# Tuning a nanobody against an ArsR-type helix-turn-helix protein

The target was an HTH ArsR-type domain-containing protein from Campylobacterales, and the sequence used may represent a single domain of it. The binder was a nanobody (VHH) of 126 residues.

Target sequence: MDEALACCRQEVDENTLVLAQKVLDKKGVWLQECSDGFALLGNKVRLDIVYLLLNFPRLCVCDFCDLLKMSAPAVSQHLRKLKDGRLLFSKKEGVTVFYAVREEIKPKLANYLDIPYNKDESC

Starting nanobody: QVQLVESGGGLVQAGGSLRLSCAVSGRLDGFYHVGWFRQAPGKEREFVATILWRVGATLYADSVKGRFTISRDTAKNMVFLQMNSLKIEDTALYYCAVIQIYISGGRISGIIADYWGQGTQVTVSS

Co-folded model of the target and the binder:
């Protein structure tokens, strides 16, 4: 009855283990991309930047500095990380560089941020 | 893909009140918001009020501040415009719209409507 603690492997079905491993192999690149995205957004400043850009189509560095009460170098470092991580793009209009969320990821980010997380449900 | 249906227009005496409703169908992405515009006969369509869809923050034209209140019911996917202390110059065709708000240099640089309803008539008589 408590065979989970005793290691329930009575006979190895190698085909079953190969099948299970193929689940990871088939999704390995996608899982890595998910992991990188979560790490990128696991920073409050970068999450604030993205959330602002889900409410306004574009903003410049000076707007972020004013809204976040941060220096331009500090904001620019976060914007560069978000751009290198392919969440944002930039476009120069005149002397001003604007940042925006890439179109293909907007629905995914908006859906993720609309669902409240209930922290009362720990492991 | 987004549809907007206004209701609640009608005839009202000056000083009276009226409540407009806008039913929003379809999916709104994160930076879209819902607002009200109006067009009086022979005039350009003008902004009245908007509510930021996700956060509930509001913005009003100066001509309606203190008299009009925009609100939303996210469960019913509806936006409302409560119009109090109505004046004859508030007579117009009122449109619900899906909008984007552009900011540059710490101020609003543009309000752009992407989808419009058919409008509801508000007539204020003396």
């Amino acid at each position: 009855m408590d065979e989970a603690l005793a290691c329930c492997r009575q006979e190895v079905d190698e085909n079953t283990l190969v099948l299970a491993q193929k689940v990871l192999d088939k999704k390995g690149v996608w899982l890595q991309e998910c992991s990188d995205g979560f790490a990128l957004l696991g920073n409050k400043v970068r999450l604030d930047i993205v959330y602002l850009l889900l409410n306004f189509p574009r903003l410049c560095v000076c707007d972020f500095c004013d809204l976040l009460k941060m220096s331009a170098p500090a904001v620019s470092q976060h914007l560069r990380k978000l751009k290198d991580g392919r969440l944002l793009f930039s476009k120069k209009e005149g002397v001003t560089v604007f940042y925006a969320v890439r179109e293909e990821i907007k629905p995914k980010l908006a859906n993720y941020l609309d669902i409240p997380y209930n922290k009362d449900e720990s492991c | 893909q987004v549809q907007l249906v206004e209701s609640g227009g009608g005839l009202v005496q000056a000083g009276g009140s009226l409540r407009l409703s806008c039913a929003v169908s379809g999916r709104l992405d994160g930076f879209y918001h819902v607002g009200w515009f109006r067009q009086a006969p022979g005039k350009e369509r003008e902004f009245v009020a908007t509510i930021l869809w996700r956060v509930g923050a509001t913005l009003y034209a100066d001509s309606v501040k203190g008299r009009f209140t925009i609100s939303r019911d996210t469960a019913k996917n509806m936006v409302f415009l409560q119009m109090n202390s109505l004046k004859i110059e508030d007579t117009a065709l009122y449109y619900c719209a899906v909008i984007q708000i552009y900011i540059s240099g710490g101020r609003i640089s543009g309000i752009i409507a992407d989808y419009w309803g058919q409008g509801t008539q508000v007539t204020v008589s003396s």

Residues are numbered sequentially along each chain, without an antibody numbering scheme. All structures and binding effects here were computed rather than measured, so experiments might tell a different story.

The site centred on a target loop running from Phe56 through Pro57, Arg58 and Leu59 to Cys60. Target helices contributed Tyr51, Leu54, Asn55, Asp63, Ala110, Leu113 and Asp114, while Thr96 and Phe98 lay in a strand. The starting nanobody met this surface with all three of its binding loops, CDR1, CDR2 and CDR3.

Each mutant was made from, and compared with, the best design up to that point, called the parent sequence.

## 1. I101F+G105L

With I101F+G105L introduced, the predicted affinity of the binder for the target fell sharply. In the parent's CDR3, Ile101 rested against target Phe56, and the backbone of Gly105 hydrogen-bonded to target Asp63. The mutant could not be placed reliably on the target, so its contacts were unknown. Both substitutions added bulk and may have crowded the loop, but this pair alone could not apportion the blame. Neither was kept.

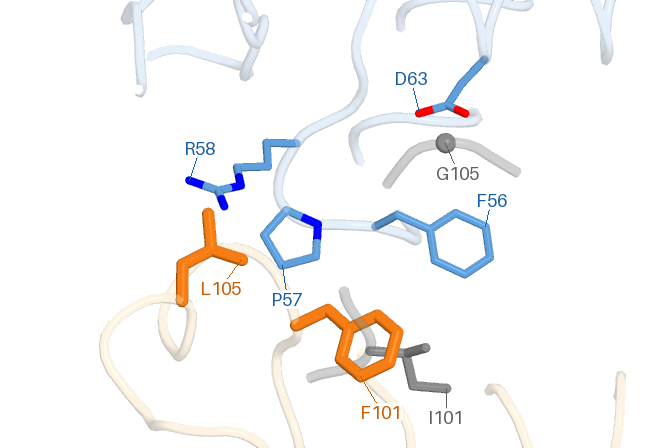
G105L and I101F, laid onto the parent's pose near target Phe56, Pro57, Arg58 and Asp63, with old side chains gray, new ones orange and target residues blue. Only one of the repeated predictions is pictured each time, with dashes for its possible hydrogen bonds; the text counts only contacts that most of the models share.

## 2. Y102Q

For Y102Q, the computed verdict was worse binding. Binder Tyr102, in CDR3, had lain against target Pro57 and Arg58, whereas the glutamine mutant had no dependable bound arrangement. An aromatic ring offers a flat face to proline and to the long arginine side chain, and a flexible amide probably replaced that face poorly. The parent sequence stood.

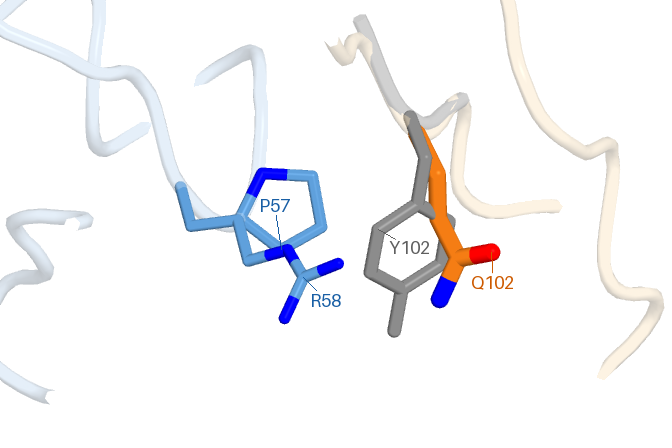
Y102Q beside target Pro57 and Arg58.

## 3. I101F

What I101F produced on its own was weaker predicted binding. The contact between binder Ile101 and target Phe56 gave way to an uncertain placement of the whole nanobody. Two aromatic rings can pack well, but the space here may have suited a compact, branched side chain. The loss was smaller than in mutant 1, suggesting that G105L had done additional harm there. Ile101 was retained.

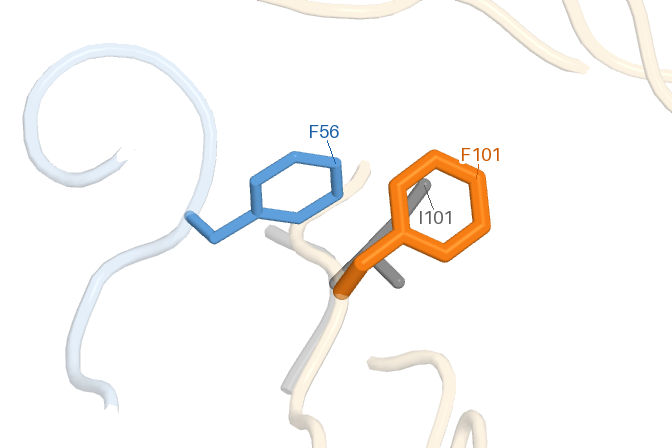
I101F next to target Phe56.

## 4. R54N+S109T

R54N+S109T left the binder's modelled hold on the target tighter than the parent's. In CDR2, Arg54 had leaned on target Asp114 and formed a salt bridge with it. The shorter Asn54 instead hydrogen-bonded to target Tyr51 and Asn55. Binder position 109, in CDR3, made no lasting contact as either serine or threonine.

An exposed salt bridge often yields little net energy, because both charges interact well with water, so a short amide with nearby partners can compete. The contacts made R54N the likelier contributor, although it was never tested alone. Both substitutions entered the parent sequence.

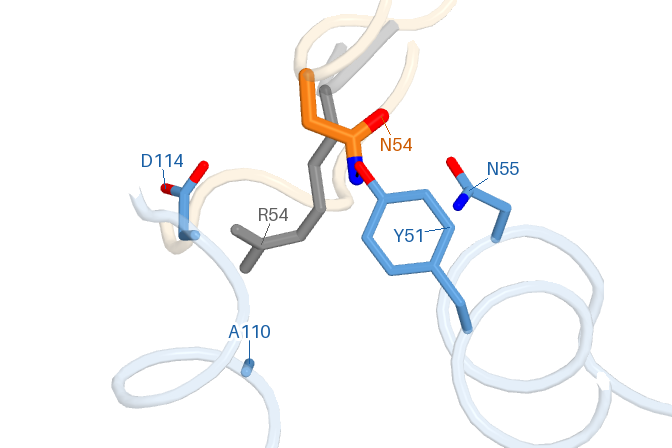
R54N among target Tyr51, Asn55, Ala110 and Asp114.

## 5. V34P

V34P appeared, in the prediction, to impair binding severely. Neither valine nor proline at this CDR1 position touched the target consistently, yet the nanobody shifted. Binder Phe31 left target Tyr51 and Ala110, gaining a contact with target Lys106 and a backbone hydrogen bond with target Leu54. Proline restricts the backbone and lacks an amide hydrogen, so it may have distorted the base of CDR1 and affected the interface indirectly. The substitution was discarded.

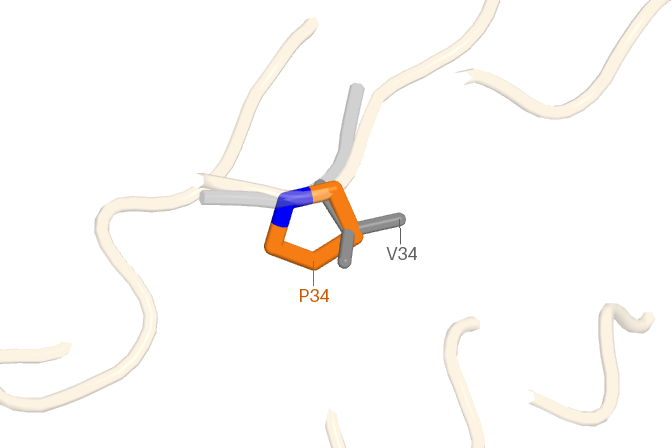
V34P, with no target residue near enough to be drawn.

## 6. I101W+G105Y

According to the prediction, I101W+G105Y made the binder far worse at holding the target. The parent used Ile101 against target Phe56 and the Gly105 backbone against target Asp63, but no trustworthy complex emerged for the mutant. As in mutant 1, enlarging both CDR3 positions probably demanded more room than the site offered. The parent sequence was unchanged.

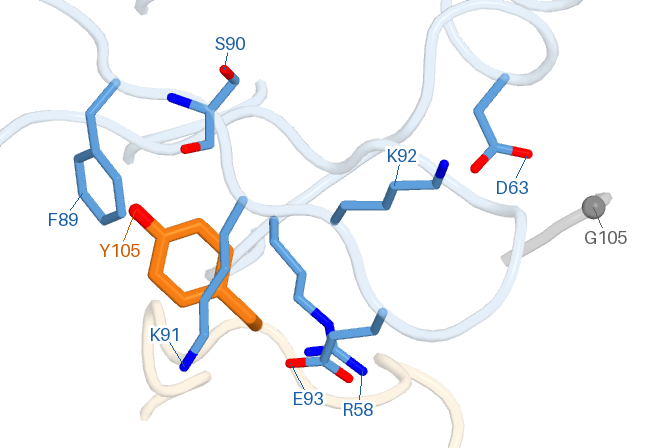
G105Y, laid onto the parent's pose, with target Arg58, Asp63 and the stretch from Phe89 to Glu93.

## 7. I103T

With I103T introduced, the computed affinity dropped steeply. Ile103 of CDR3 had nestled against target Phe56 and Leu59, and with threonine the binder's position became uncertain. Threonine keeps the branching of isoleucine but is smaller and carries a hydroxyl group. The likely lesson was that this hydrophobic patch needed a nonpolar partner large enough to cover it. Ile103 stayed.

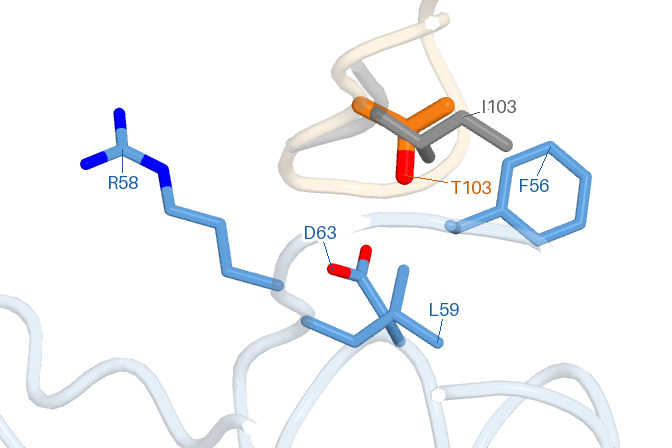
I103T with target Phe56, Arg58, Leu59 and Asp63.

## 8. L28T+S104N

L28T+S104N left the predicted grip on the target tighter. In CDR1, Leu28 had made no persistent contact, and Thr28 only grazed target Asp114. In CDR3, Asn104 lay against target Phe98, as Ser104 had. These small differences did not explain the gain, and neither substitution could be credited separately.

Both were carried forward. In the new parent sequence, binder Asp29 touched target Ala110, while the Gly30 backbone and Asn54 of the binder both hydrogen-bonded to target Asp114.

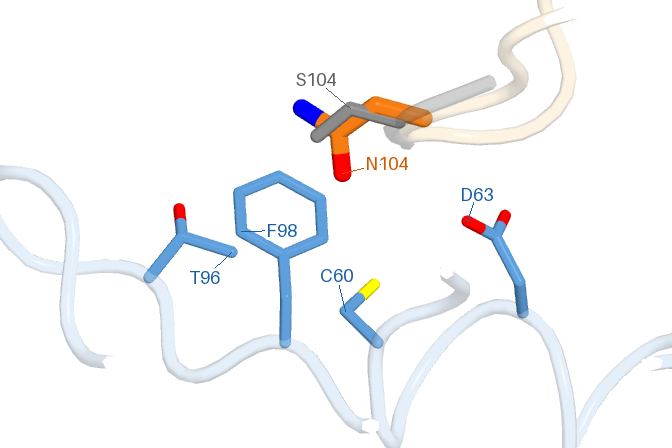
S104N near target Cys60, Asp63, Thr96 and Phe98.

## 9. F31T

The modelled verdict on F31T was that binding worsened. Phe31 of CDR1 had spread across target Tyr51, Leu54, Asn55, Ala110, Leu113 and Asp114, whereas Thr31 reached only Leu54. The nanobody moved, and its Gly30 and Asn54 lost their bonds to Asp114, with Asn54 turning to target Asn55. Binder Asp29 left Ala110 and approached the like charge of target Glu103. A small polar side chain apparently could not fill the space that the ring had occupied. The mutant was set aside.

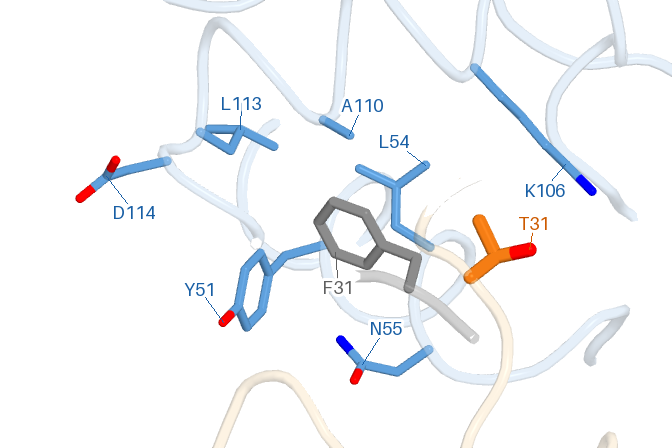
F31T with target Tyr51, Leu54, Asn55, Lys106, Ala110, Leu113 and Asp114.

## 10. Y102T

Y102T produced weaker computed binding. Where binder Tyr102 had covered target Pro57 and Arg58, threonine merely brushed Pro57. Together with Y102Q, this suggested that the reach and flat surface of the ring mattered, and that a polar group alone was no substitute. Tyr102 was kept.

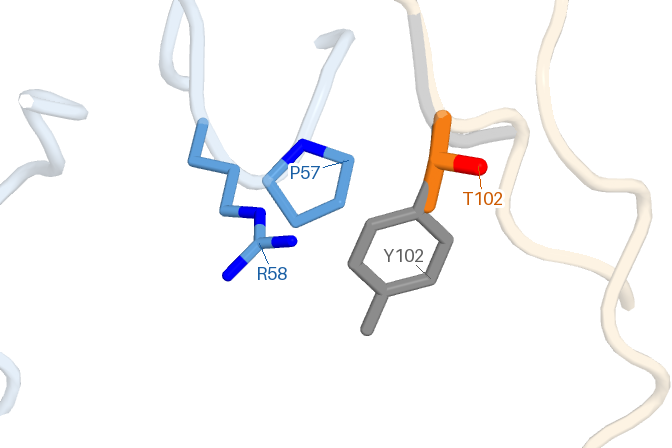
Y102T beside target Pro57 and Arg58.

## 11. I101Y+Y102M

I101Y+Y102M left the expected hold on the target much looser. The pair replaced neighbouring CDR3 side chains that had covered target Phe56, Pro57 and Arg58, and no reliable binding geometry was found. The result agreed with the earlier losses from putting a ring at binder position 101 or removing one from 102, although the share of each remained unknown. Neither substitution was adopted.

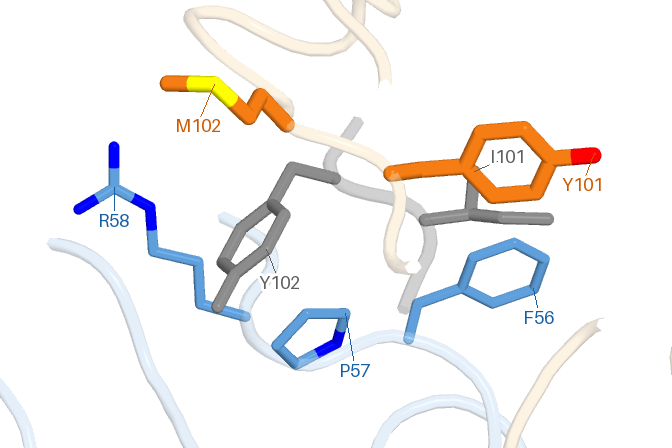
I101Y and Y102M alongside target Phe56, Pro57 and Arg58.

## 12. I103F

I103F appeared to impair binding in the model. Binder Phe103 still contacted target Phe56 and Leu59, just as isoleucine had, so its partners alone did not account for the loss. Read alongside I103T, the result suggested that this position depended on shape as well as hydrophobicity, with a branched aliphatic group fitting better than a flat ring. The parent sequence stood.

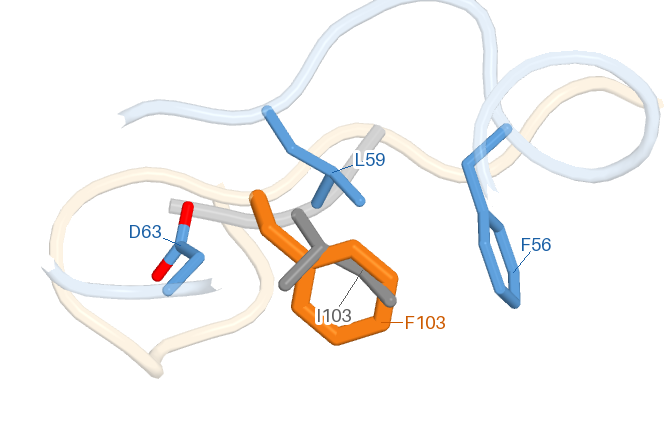
I103F with target Phe56, Leu59 and Asp63.

## 13. F31M

According to the prediction, F31M made the binder worse at holding the target. Met31 preserved contact with target Tyr51, Leu54, Ala110 and Asp114, but missed Asn55 and Leu113. Binder Asp29 lost Ala110, and binder Gly30 and Asn54 released Asp114, the latter bonding to target Tyr51 and Asn55 instead. Methionine is hydrophobic but narrow and flexible, and it probably braced CDR1 less well than a rigid ring. Phe31 remained.

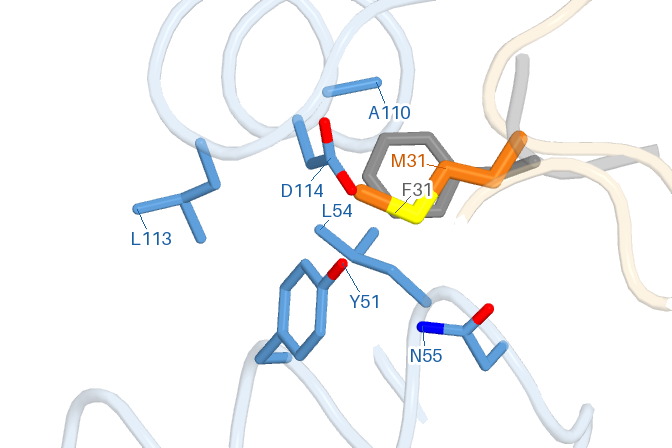
F31M among target Tyr51, Leu54, Asn55, Ala110, Leu113 and Asp114.

## 14. G30Y+F31I

With G30Y+F31I introduced into CDR1, predicted affinity fell. Tyr30 lacked the backbone bond that glycine had made to target Asp114 and only skimmed target Lys106 and Ala110. Of the broad patch under the parent's Phe31, Ile31 retained just target Leu54. The binder shifted, its Asp29 and Asn54 also losing their partners. The resemblance to F31T suggested that removing the ring contributed, though G30Y may have done so too. Both were dropped.

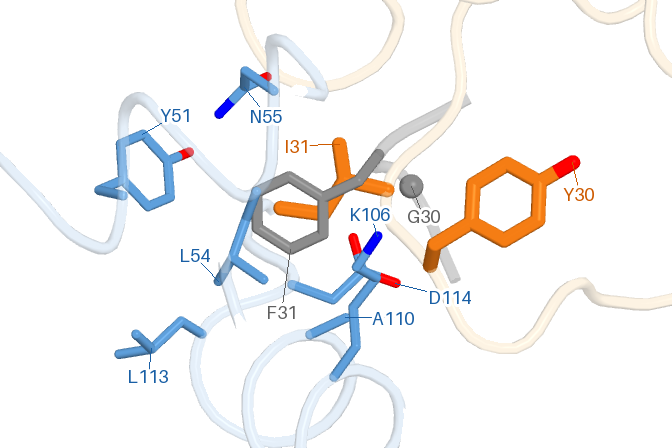
F31I and G30Y with target residues including Tyr51, Leu54, Lys106, Ala110 and Asp114.

## 15. H33I+N104W

For H33I+N104W, the computed verdict was far worse binding. His33 of CDR1 had rested on target Asn55 and hydrogen-bonded to its backbone, while Asn104 of CDR3 had touched target Phe98. The mutant had no credible placement. An isoleucine side chain cannot form that hydrogen bond, and tryptophan may have been too large for its position, so either could have been responsible. The parent sequence was retained.

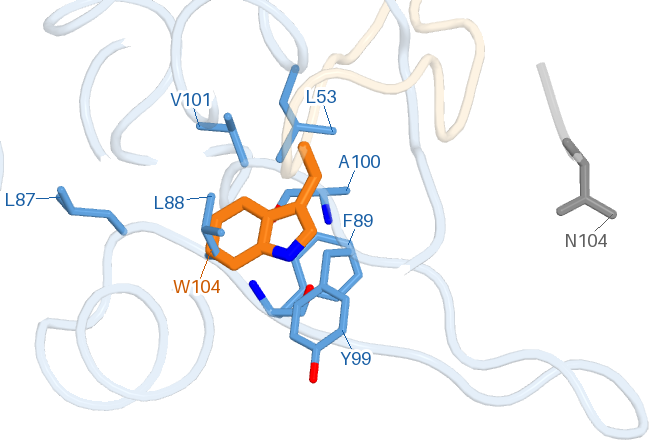
N104W, laid onto the parent's pose, with target Leu53, Leu87 to Phe89 and Tyr99 to Val101.

## 16. G30H+G106K

What G30H+G106K produced was much weaker predicted binding. Both binder glycines had made backbone hydrogen bonds, Gly30 in CDR1 to target Asp114 and Gly106 in CDR3 to target Asp63. Neither replacement kept a stable contact, and binder Asn54 also lost Asp114.

Lysine might have seemed a natural partner for aspartate, but no salt bridge formed. Glycine permits backbone angles and close approaches that other residues resist, which one or both positions probably required. Both glycines stayed.

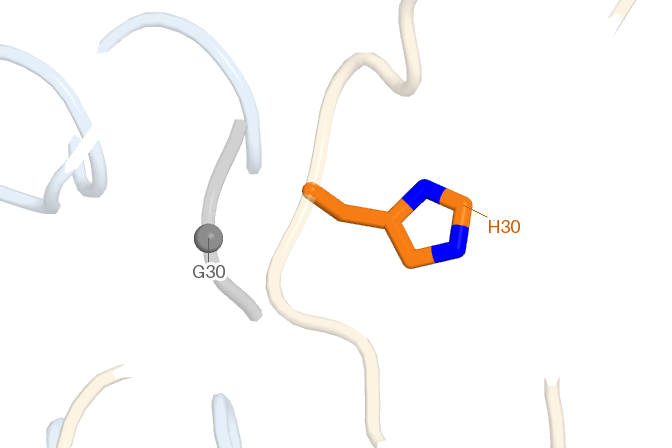
G30H, with the parent binder laid onto the mutant's pose and no target residue close enough to be drawn.

## 17. F31D+N104Y

F31D+N104Y left the modelled hold on the target looser. Binder Asp31 gave up the broad packing of phenylalanine for a backbone bond with target Leu54, contact with Asn55 and a salt bridge to Lys106. Binder Tyr104 extended beyond target Phe98 to Cys60 and Thr96, hydrogen-bonding to the latter. As the nanobody shifted, its Trp53 met target Pro116 and its Val55 met target Tyr51, but its Asp29, Gly30 and Asn54 lost their partners.

Given the other substitutions at position 31, losing the ring plausibly outweighed any benefit from the new contacts. The pair was not kept.

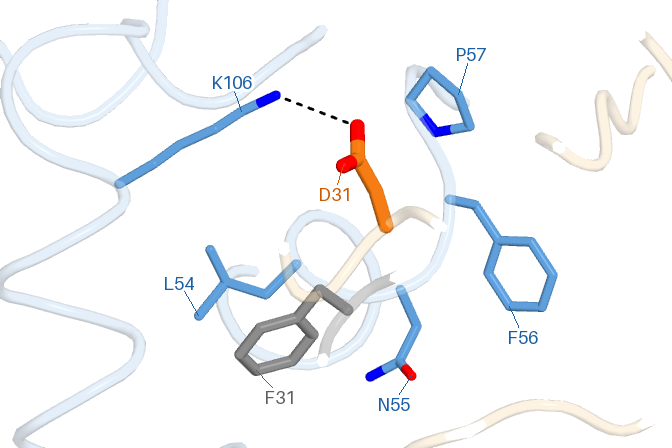
F31D, with the parent binder laid onto the mutant's pose, near target Leu54, Asn55, Phe56, Pro57 and Lys106.

## 18. N104H

N104H appeared, in the prediction, to improve binding. Binder Asn104 had touched only target Phe98, whereas His104 also lay against target Cys60 and Thr96. Because this CDR3 substitution came alone, the gain belonged to it, probably because the compact ring spanned the target's loop and strand. Tyrosine had reached the same residues in mutant 17, where F31D may have masked a benefit. His104 was carried forward.

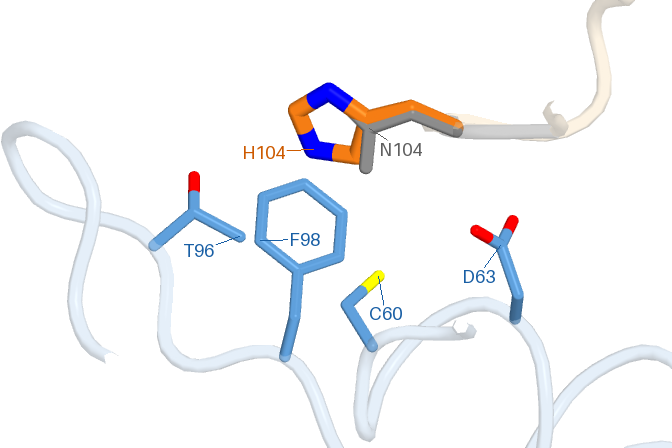
N104H near target Cys60, Asp63, Thr96 and Phe98.

## The resulting design

The best design overall was mutant 18, which carried L28T+R54N+S104H+S109T relative to the starting nanobody. It was predicted to bind far better than the start, although confidence in its modelled interface was only moderate.

Final nanobody: QVQLVESGGGLVQAGGSLRLSCAVSGRTDGFYHVGWFRQAPGKEREFVATILWNVGATLYADSVKGRFTISRDTAKNMVFLQMNSLKIEDTALYYCAVIQIYIHGGRITGIIADYWGQGTQVTVSS

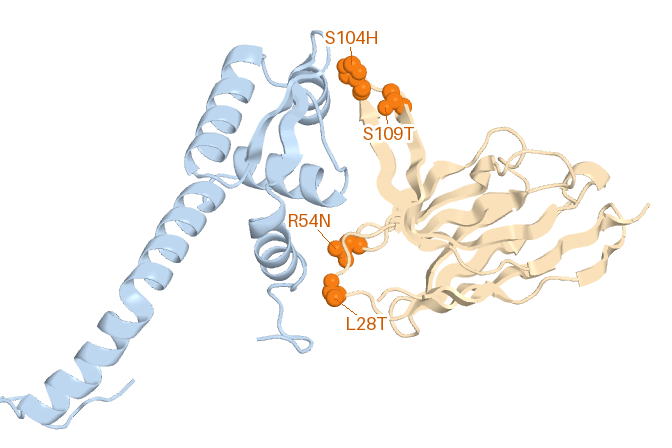
The whole final complex, with the target pale blue, the binder pale orange and side chains that differ from the start as orange spheres.

## What this target wanted from a binder

The predictions favored closely fitted packing in two regions. In CDR1, binder Phe31 covered the helical surface around target Tyr51, Leu54, Ala110 and Leu113, and every mutant lacking that ring fared worse. In CDR3, the preferred residues were branched, nonpolar Ile101 and Ile103 around target Phe56, with Ile103 also reaching target Leu59, and aromatic Tyr102 against target Pro57. Histidine at binder position 104 extended this surface across target Cys60, Thr96 and Phe98.

Around that packing, the favored designs met the target's aspartates with hydrogen bonds. The backbones of binder Gly105 and Gly106 engaged target Asp63, while binder Gly30 and Asn54 engaged target Asp114. Binder His33 added a bond to the backbone of target Asn55. These positions were changed only in paired substitutions, so their individual importance was less certain.

The predictions argued against proline at binder position 34, bulky replacements for the contacting glycines, aromatic rings at 101 or 103, a small polar residue at 103, and removal of the rings at 31 or 102. Complementary charge was no guarantee of better predicted binding, which tended instead to follow side chains of fitting shape and loops that kept their backbone hydrogen bonds.